Biochemist: How does a small protein grip a site that mixes a strand's backbone hydrogen-bonding groups with greasy and charged side chains? The target is a type III secretion system chaperone from Hyphomicrobiales.

Its sequence is: MSIDPTLATLIAELGGRMGLPSLSLDGDLSCALRFDRRSVVNIQYRPDRDMLWFFADLGVPAAGPAAYEDLLRGNFFWRSTLGATLSLSGDQPPHAIIALPVAWRGLDGARLATQLESFVNTAEDWAEVIADPGDGRSTASESLATGNEPMTFIRI

The starting minibinder, 85 residues long, is: PRRADLRMISDIDEEAAAQGVARFTFYVGGEEFEVSSEDSEEFVERLRRLRAQGLLTDEEARRVLKRIGNPRAEAEYDELIRRAQ

Predicted complex (target, then binder):
């Protein structure tokens, strides 16, 4: 594996902030991180676009249509996902996946770590939503108009 | 069992990080192993055994050891492989 030394340095800086001094994107251009023995987040380098992907497997959605409806509503202008996309894997049964492309050039380790932390929190919120759907709309990143709220405009 | 399912996860743990210890979980051959940056002898022997069983390649074992970042474990693995040749 031969990646841009600047990217390798950035990943090492990220690792140093998390107690992983040897962190690298070896072998398959990826690494997997688990926070507090909970969600696993993957970081993958995409050479075709010169981007990083953050992504996480959120698990199998709860039975019935409600979890899928929540995923679709969550993608509405990406406000409930802080820019990430929610999708289904090709598995049987399908898994819900959250993914975010990251423009790494120009970031330092601190900013990459902040973006990763935000993604991890968003992924954990969505894992809860799809496990208990129907009224599990995340309140962490967006509020859609409901009967309980003052009239607002939908933000894009 | 086929070796197709090697996966390694770096575990972010505040307690371990405060002690300067990195922790990892890896999966191979349908089994789950936990290891830390301070582990060496038992873990290195485990990697050797998995490799002998065809569940892990030499390249994969070295990648795992590199990710852990324990130079003693890397040296122990090199010595074990050298003796087996």
């Amino acid at each position: 594996m031969s990646i841009d030394p600047t990217l390798a340095t950035l990943i090492a800086e990220l690792g140093g902030r998390m107690g992983l001094p040897s962190l690298s994107l070896d072998g398959d251009l990826s690494c997997a991180l688990r926070f507090d023995r909970r969600s696993v987040v993957n970081i993958q380098y995409r050479p075709d676009r010169d981007m990083l992907w953050f992504f996480a497997d959120l698990g199998v959605p709860a039975a019935g249509p409600a979890a899928y409806e929540d995923l679709l509503r969550g993608n509405f202008f990406w406000r409930s996902t802080l820019g990430a996309t929610l999708s289904l894997s090709g598995d049987q049964p399908p898994h819900a996946i959250i993914a975010l492309p990251v423009a790494w050039r120009g970031l330092d380790g601190a900013r990459l770590a902040t973006q990763l932390e935000s993604f991890v929190n968003t992924a954990e919120d969505w894992a809860e939503v799809i496990a208990d759907p129907g009224d599990g709309r995340s309140t962490a990143s967006e509020s859609l108009a409901t009967g309980n709220e003052p009239m607002t405009f939908i933000r894009i | 069992p086929r070796r197709a399912d090697l996966r390694m996860i770096s575990d972010i743990d505040e307690e371990a990080a405060a002690q300067g210890v990195a922790r990892f979980t890896f999966y191979v051959g349908g089994e789950e192993f936990e290891v830390s940056s301070e582990d060496s002898e038992e873990f290195v022997e485990r990697l050797r055994r998995l490799r002998a069983q065809g569940l892990l390649t030499d390249e994969e074992a070295r990648r795992v050891l590199k990710r852990i970042g324990n130079p003693r474990a890397e040296a122990e693995y090199d010595e074990l492989i050298r003796r087996a040749q």

Structural biologist: Every structure and binding verdict here comes from prediction, not measurement. Each mutant is compared with the template, meaning the best design so far, and changes are always in the binder.

Biochemist: S10 rests on target L20 and pairs its backbone with A32 and R34, while T25 hydrogen-bonds to target R34. Is binding lower or higher after S10W with T25I?

Structural biologist: Far lower, by prediction, with no reliable bound structure. Tryptophan may crowd the paired strands, and isoleucine lacks threonine's hydroxyl, but their effects can't be separated.

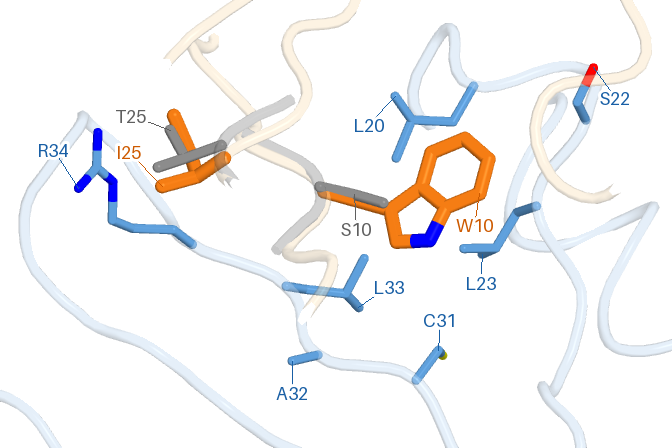
S10W and T25I near target L20, A32 and R34, with old side chains gray, new ones orange and target residues blue. In every panel, a dashed line is a polar contact in that particular model; some don't hold up in repeat predictions, and the text doesn't count them.

Biochemist: R7 grazes target V40 and N42. Tell me whether R7Y affects binding when combined with S10K, beside target L20.

Structural biologist: It seems to: predicted binding weakens sharply, and the binder's placement becomes uncertain. A long, charged lysine may suit that greasy neighbor poorly, though tyrosine could contribute.

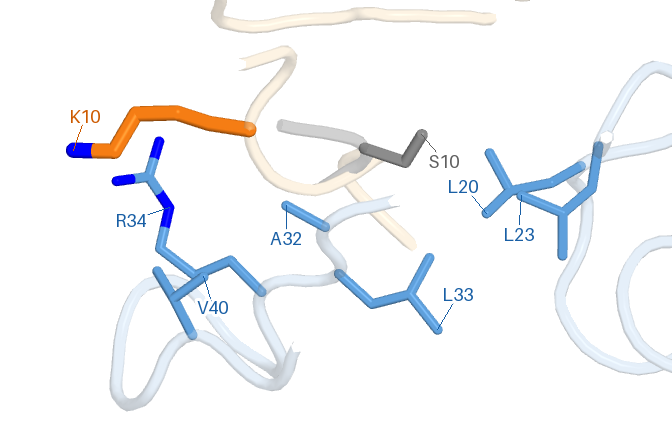
S10K overlaid on the template's pose, near target L20, L23 and L33.

Biochemist: I9 lies against target A32, R34 and V40. Is I9V bad news alongside S10V, next door in the paired strand?

Structural biologist: Yes, predicted binding falls, and no convincing complex emerges. Trimming one side chain while branching the next may spoil the strand's fit.

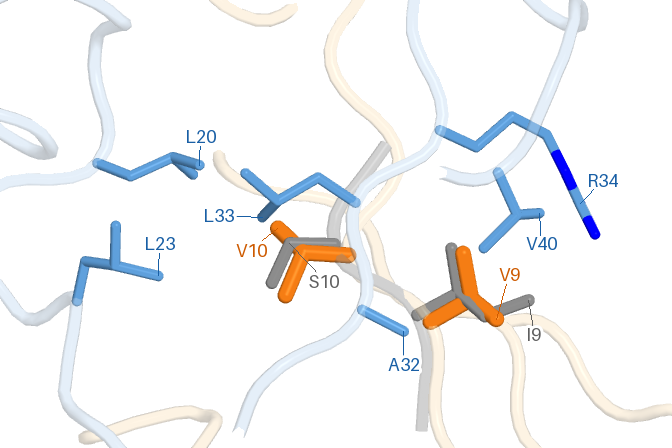
I9V and S10V near target L20, A32, R34 and V40.

Biochemist: M8 brushes target A32. I12 nestles among target M18, L20, R34 and F35, with backbone bonds to R34 and D36. Sort M8E with I12L: stronger, weaker or unchanged?

Structural biologist: Much weaker, as modelled, with no dependable contacts to inspect. Either the added charge or leucine's different branching could be responsible.

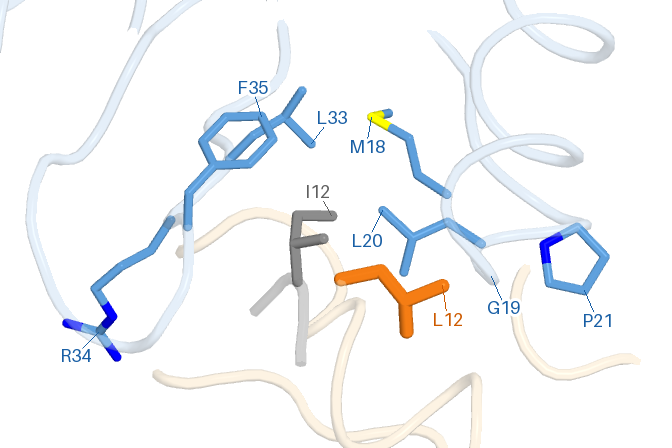
I12L overlaid on the template's pose, near target M18, L20 and F35.

Biochemist: Hypothetically, would I12A alone, in that same hydrophobic patch, make binding worse or better?

Structural biologist: Far worse in the prediction, which finds no settled placement. Alanine probably leaves the patch underfilled, suggesting that backbone pairing needs support from side-chain packing.

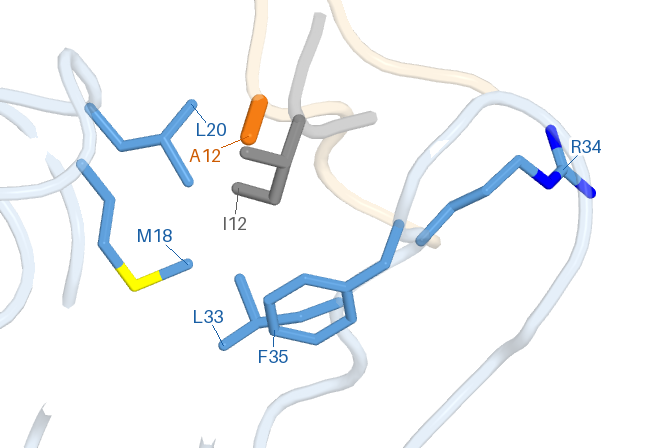
I12A beside target M18, L20 and F35.

Biochemist: D11 forms a salt bridge with target R34, and F24 leans on target L20. Is binding lower or higher after D11L with F24Y?

Structural biologist: Lower, as computed, and the arrangement is doubtful. Leucine cannot keep the salt bridge, a plausible cause, although tyrosine's added hydroxyl may also matter.

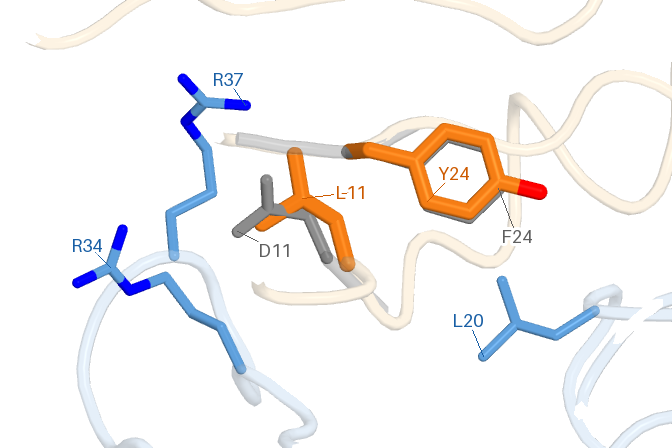
D11L and F24Y near target L20, R34 and R37.

Biochemist: Return to M8, skimming target A32, and I12, in the hydrophobic patch. Tell me whether M8I with I12V affects binding.

Structural biologist: It seems to: predicted binding improves, and this becomes the template. I8 still only skims A32. V12 contacts target M18, L33 and F35 and keeps both backbone bonds, while binder E34 loses its bridge to target R37. Valine favors strands, as isoleucine does, and may fit more neatly, but neither change earns the credit alone.

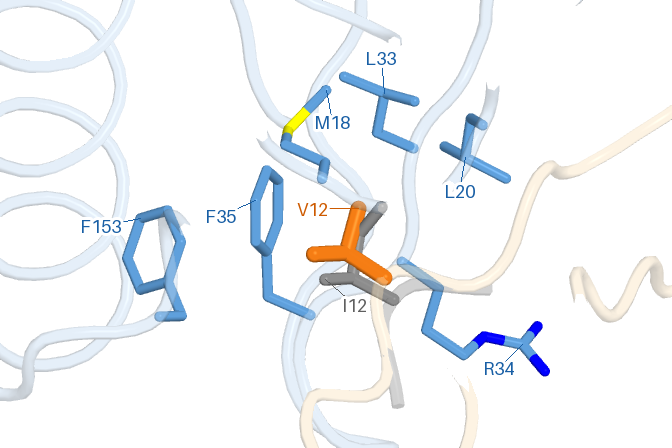
I12V among target M18, L33 and F35.

Biochemist: S10 still sits against target L20 and pairs with A32 and R34. Is S10A bad news?

Structural biologist: Neither good nor bad: predicted binding is about the same, so serine stays. Alanine keeps those contacts, suggesting the hydroxyl is dispensable. Elsewhere, I9 gains target L33 and E34 regains target R37, while V12 loses its backbone bond to target D36.

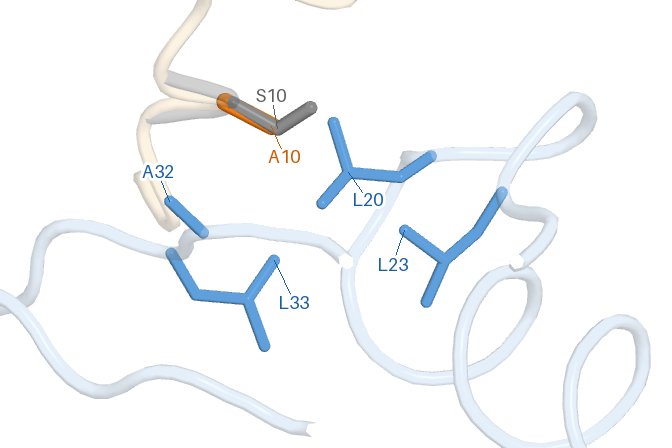
S10A near target L20, L23, A32 and L33.

Biochemist: R67 bridges to target D26 and hydrogen-bonds to the backbone of target S24. Sort R67K together with S10V, beside target L20: stronger, weaker or unchanged?

Structural biologist: Much weaker, by prediction. Yet K67 keeps both interactions, V10 adds packing with target L33, and E34 regains its bridge to target R37. The contacts don't explain this loss.

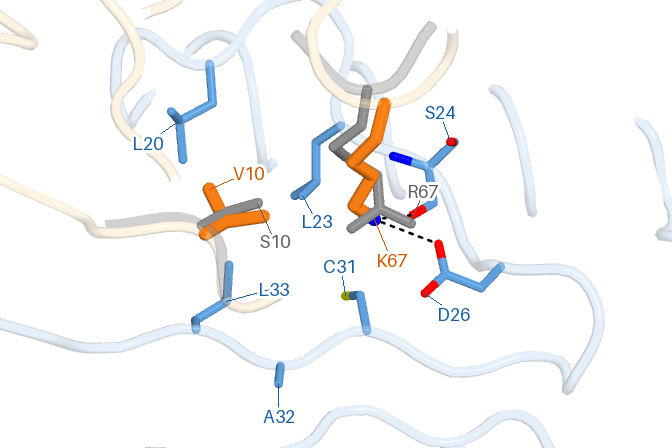
S10V and R67K near target L20, S24, D26 and L33.

Biochemist: I8 hardly meets target A32, whereas S10 lies against target L20. Would I8Y with S10L make binding worse or better?

Structural biologist: Far worse, as modelled, without a trustworthy complex. Every enlargement of position 10 so far accompanies a loss, which suggests limited room, although each comes with a second change.

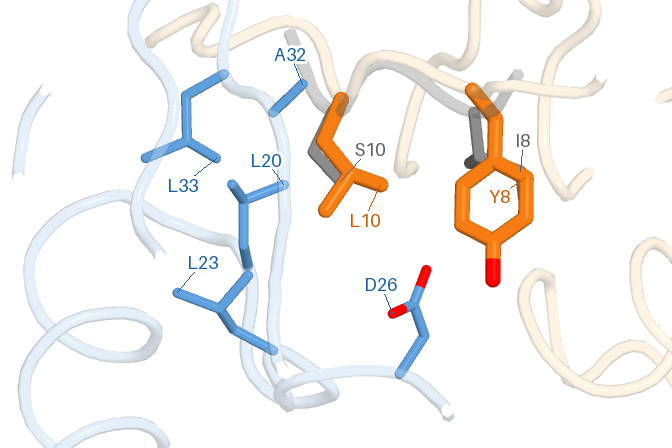
I8Y and S10L near target L20, L23 and A32.

Biochemist: Is binding lower or higher after R67S, at the arginine that holds target S24 and D26?

Structural biologist: Neither; it is predicted to be essentially the same, and R67 stays. Serine gives up both interactions and merely brushes target S22. Perhaps those polar bonds gain little over contact with water.

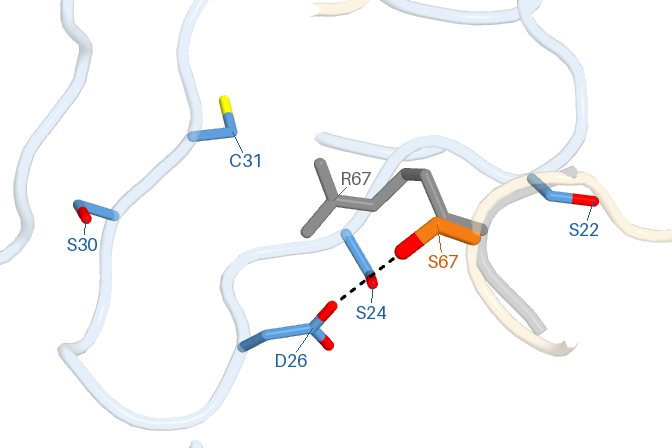
R67S near target S22, S24 and D26.

Biochemist: In this template, T25 only grazes target R34. Tell me whether T25D affects binding.

Structural biologist: It seems to: computed binding improves, and D25 joins the template. Aspartate forms a salt bridge with R34, so matching that positive charge is the likely benefit, even though V12 loses its backbone bond to target D36.

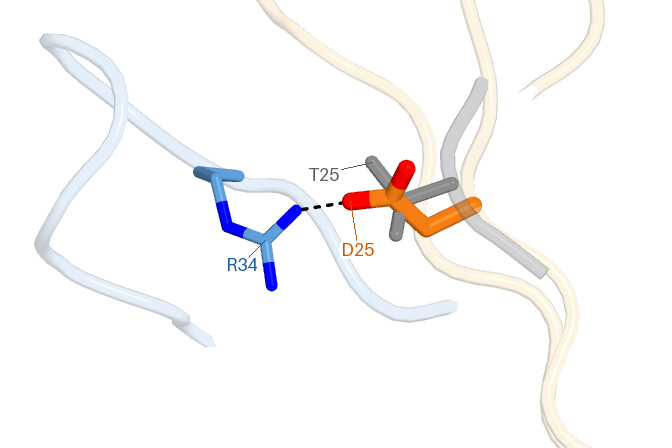
T25D beside target R34.

Biochemist: I9 rests against target A32 and R34. Is I9Q bad news?

Structural biologist: Yes, very: predicted binding drops steeply, leaving no credible bound arrangement. Alanine and the hydrocarbon stem of arginine offer a nonpolar surface, which probably cannot repay glutamine's amide for shedding water.

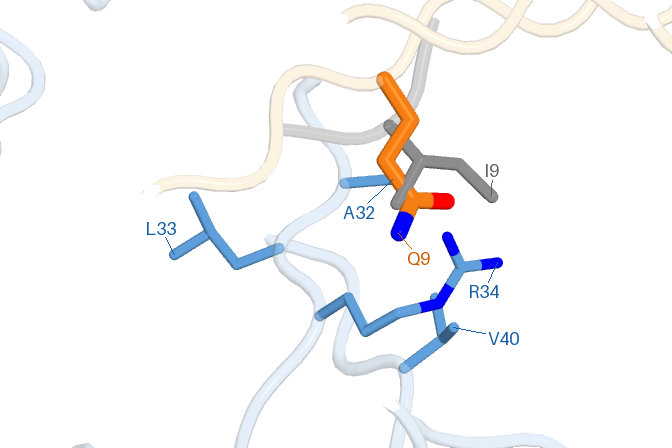
I9Q overlaid on the template's pose, near target A32, R34 and V40.

Biochemist: F24 now has only glancing contact with target L20, as K66 does with target S22. Sort F24M with K66R: stronger, weaker or unchanged?

Structural biologist: Stronger, by prediction, and both are carried forward. M24 makes no persistent target contact, while R66 bridges to target D26. Arginine's broad guanidinium group suits a carboxylate and may explain the gain, though methionine could help within the binder.

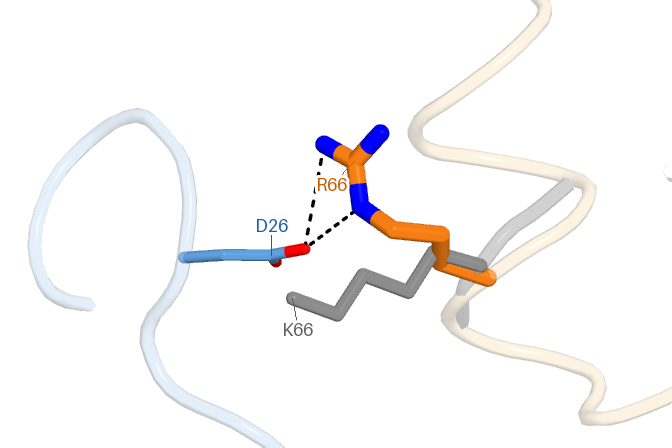
K66R beside target D26.

Biochemist: Binder A17 lightly touches target M18 and G19, and E76 has no lasting target contact. Would A17K with E76L make binding worse or better?

Structural biologist: Better, as modelled, so both enter the template. K17 lies along M18 and G19 and hydrogen-bonds to the backbone of target R17. Lysine plausibly supplies both a greasy stem and a donor at its tip. L76 stays off the interface, but an indirect contribution remains possible.

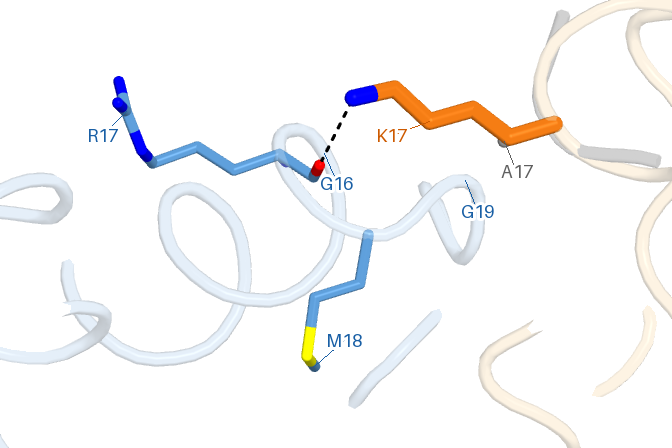
A17K near target R17, M18 and G19.

Biochemist: V12 contacts target M18, L33 and F35, and R63 rests on target D26 and G27. Is binding lower or higher after V12I with R63E?

Structural biologist: Far lower, as computed. I12 adds contacts, but E63 scarcely reaches D26 and G27. Binder R67 trades its hold on target L23, S24 and the D26 charge for bonds to the backbone of D26 and S30. Since the starting design accommodates I12, repulsion between E63 and D26 is the likelier cause, though it isn't isolated.

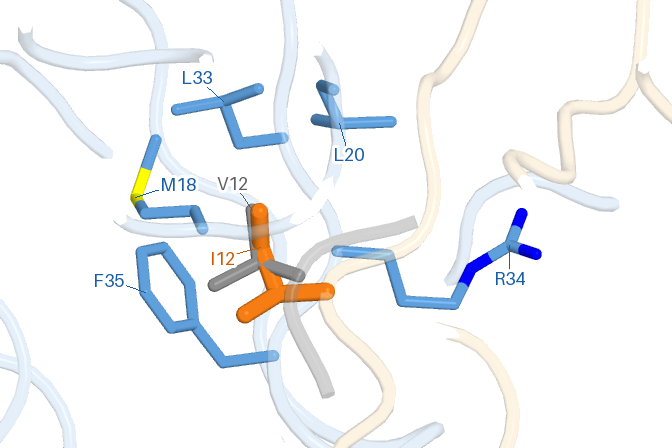
V12I among target M18, L20, L33 and F35.

Biochemist: D13 bridges to target R37, next to V12 in the hydrophobic patch. Tell me whether V12E with D13W affects binding.

Structural biologist: It seems to: predicted binding weakens greatly, and the docking is unresolved. Glutamate would put a charge among greasy residues, and tryptophan cannot keep the bridge. Either could be costly.

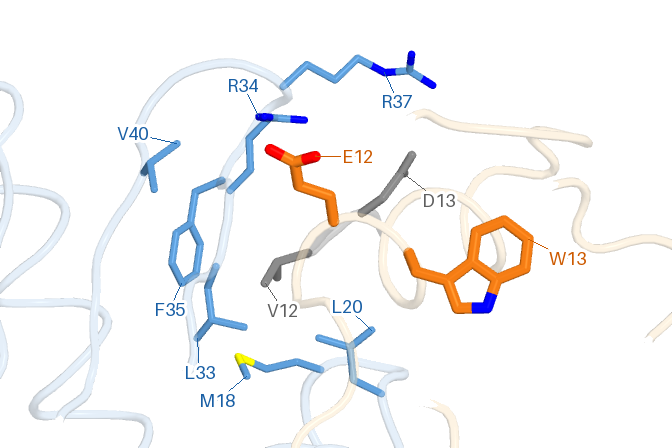
V12E and D13W overlaid on the template's pose, near target M18, F35 and R37.

Biochemist: D25 pairs with the charge of target R34. Is D25Y bad news?

Structural biologist: Yes, binding is expected to weaken. Tyrosine lies against R34 without the salt bridge, and R66 loses its bridge to target D26, although I9 gains target L33. Packing appears a poor substitute for charge pairing here.

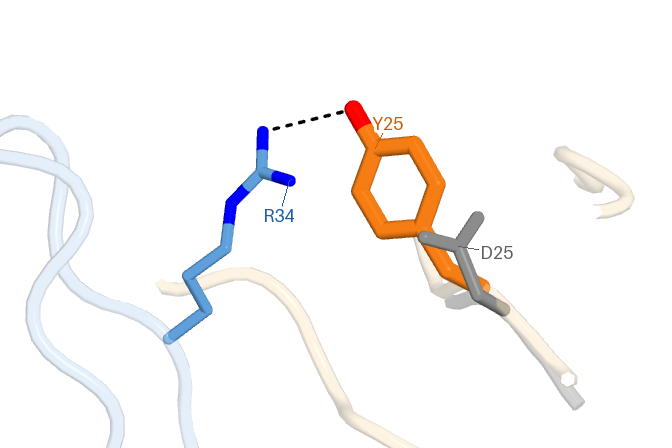
D25Y beside target R34.

Biochemist: Which design comes out best overall?

Structural biologist: The template carrying M8I, I12V, A17K, F24M, T25D, K66R and E76L. It is predicted to bind far better than the start, with a confidently modelled interface.

Its sequence is: PRRADLRIISDVDEEAKAQGVARMDFYVGGEEFEVSSEDSEEFVERLRRLRAQGLLTDEEARRVLRRIGNPRAEALYDELIRRAQ

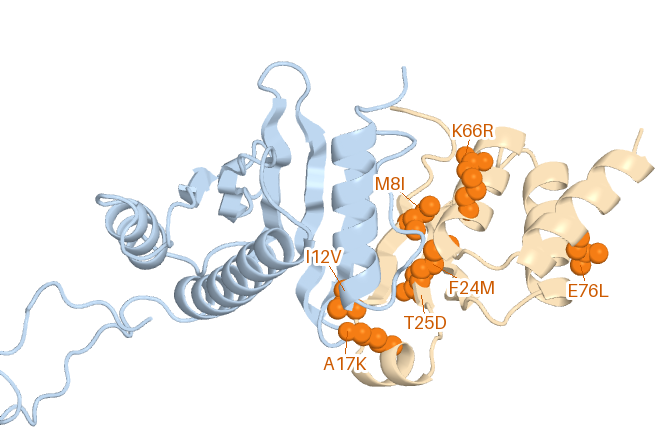
The whole final complex, with the target pale blue, the binder pale orange and side chains that differ from the start as orange spheres.

Biochemist: So what does this target want from a binder?

Structural biologist: The predictions favor a strand that pairs with target A32 and R34 through the backbone of binder positions 10 and 12. It does best with isoleucine at 9, a small serine or alanine at 10, and a beta-branched hydrophobic residue at 12, valine in the best design, against target M18, L33 and F35.

Around that strand, they favor complementary charges. Binder D11 and D25 meet target R34, which also hydrogen-bonds to binder Y27, and binder D13 meets target R37. Binder R63, R66 and R67 gather around target D26, though serine serves about as well at 67. Binder K17 extends the interface onto the target's helix.

They disfavor alanine at 12, a polar glutamine at 9, and trading the acid at 25 for an aromatic ring. Less certainly, because the evidence comes from paired changes, they also argue against bulk at 10, charge at 12, and an acid facing target D26.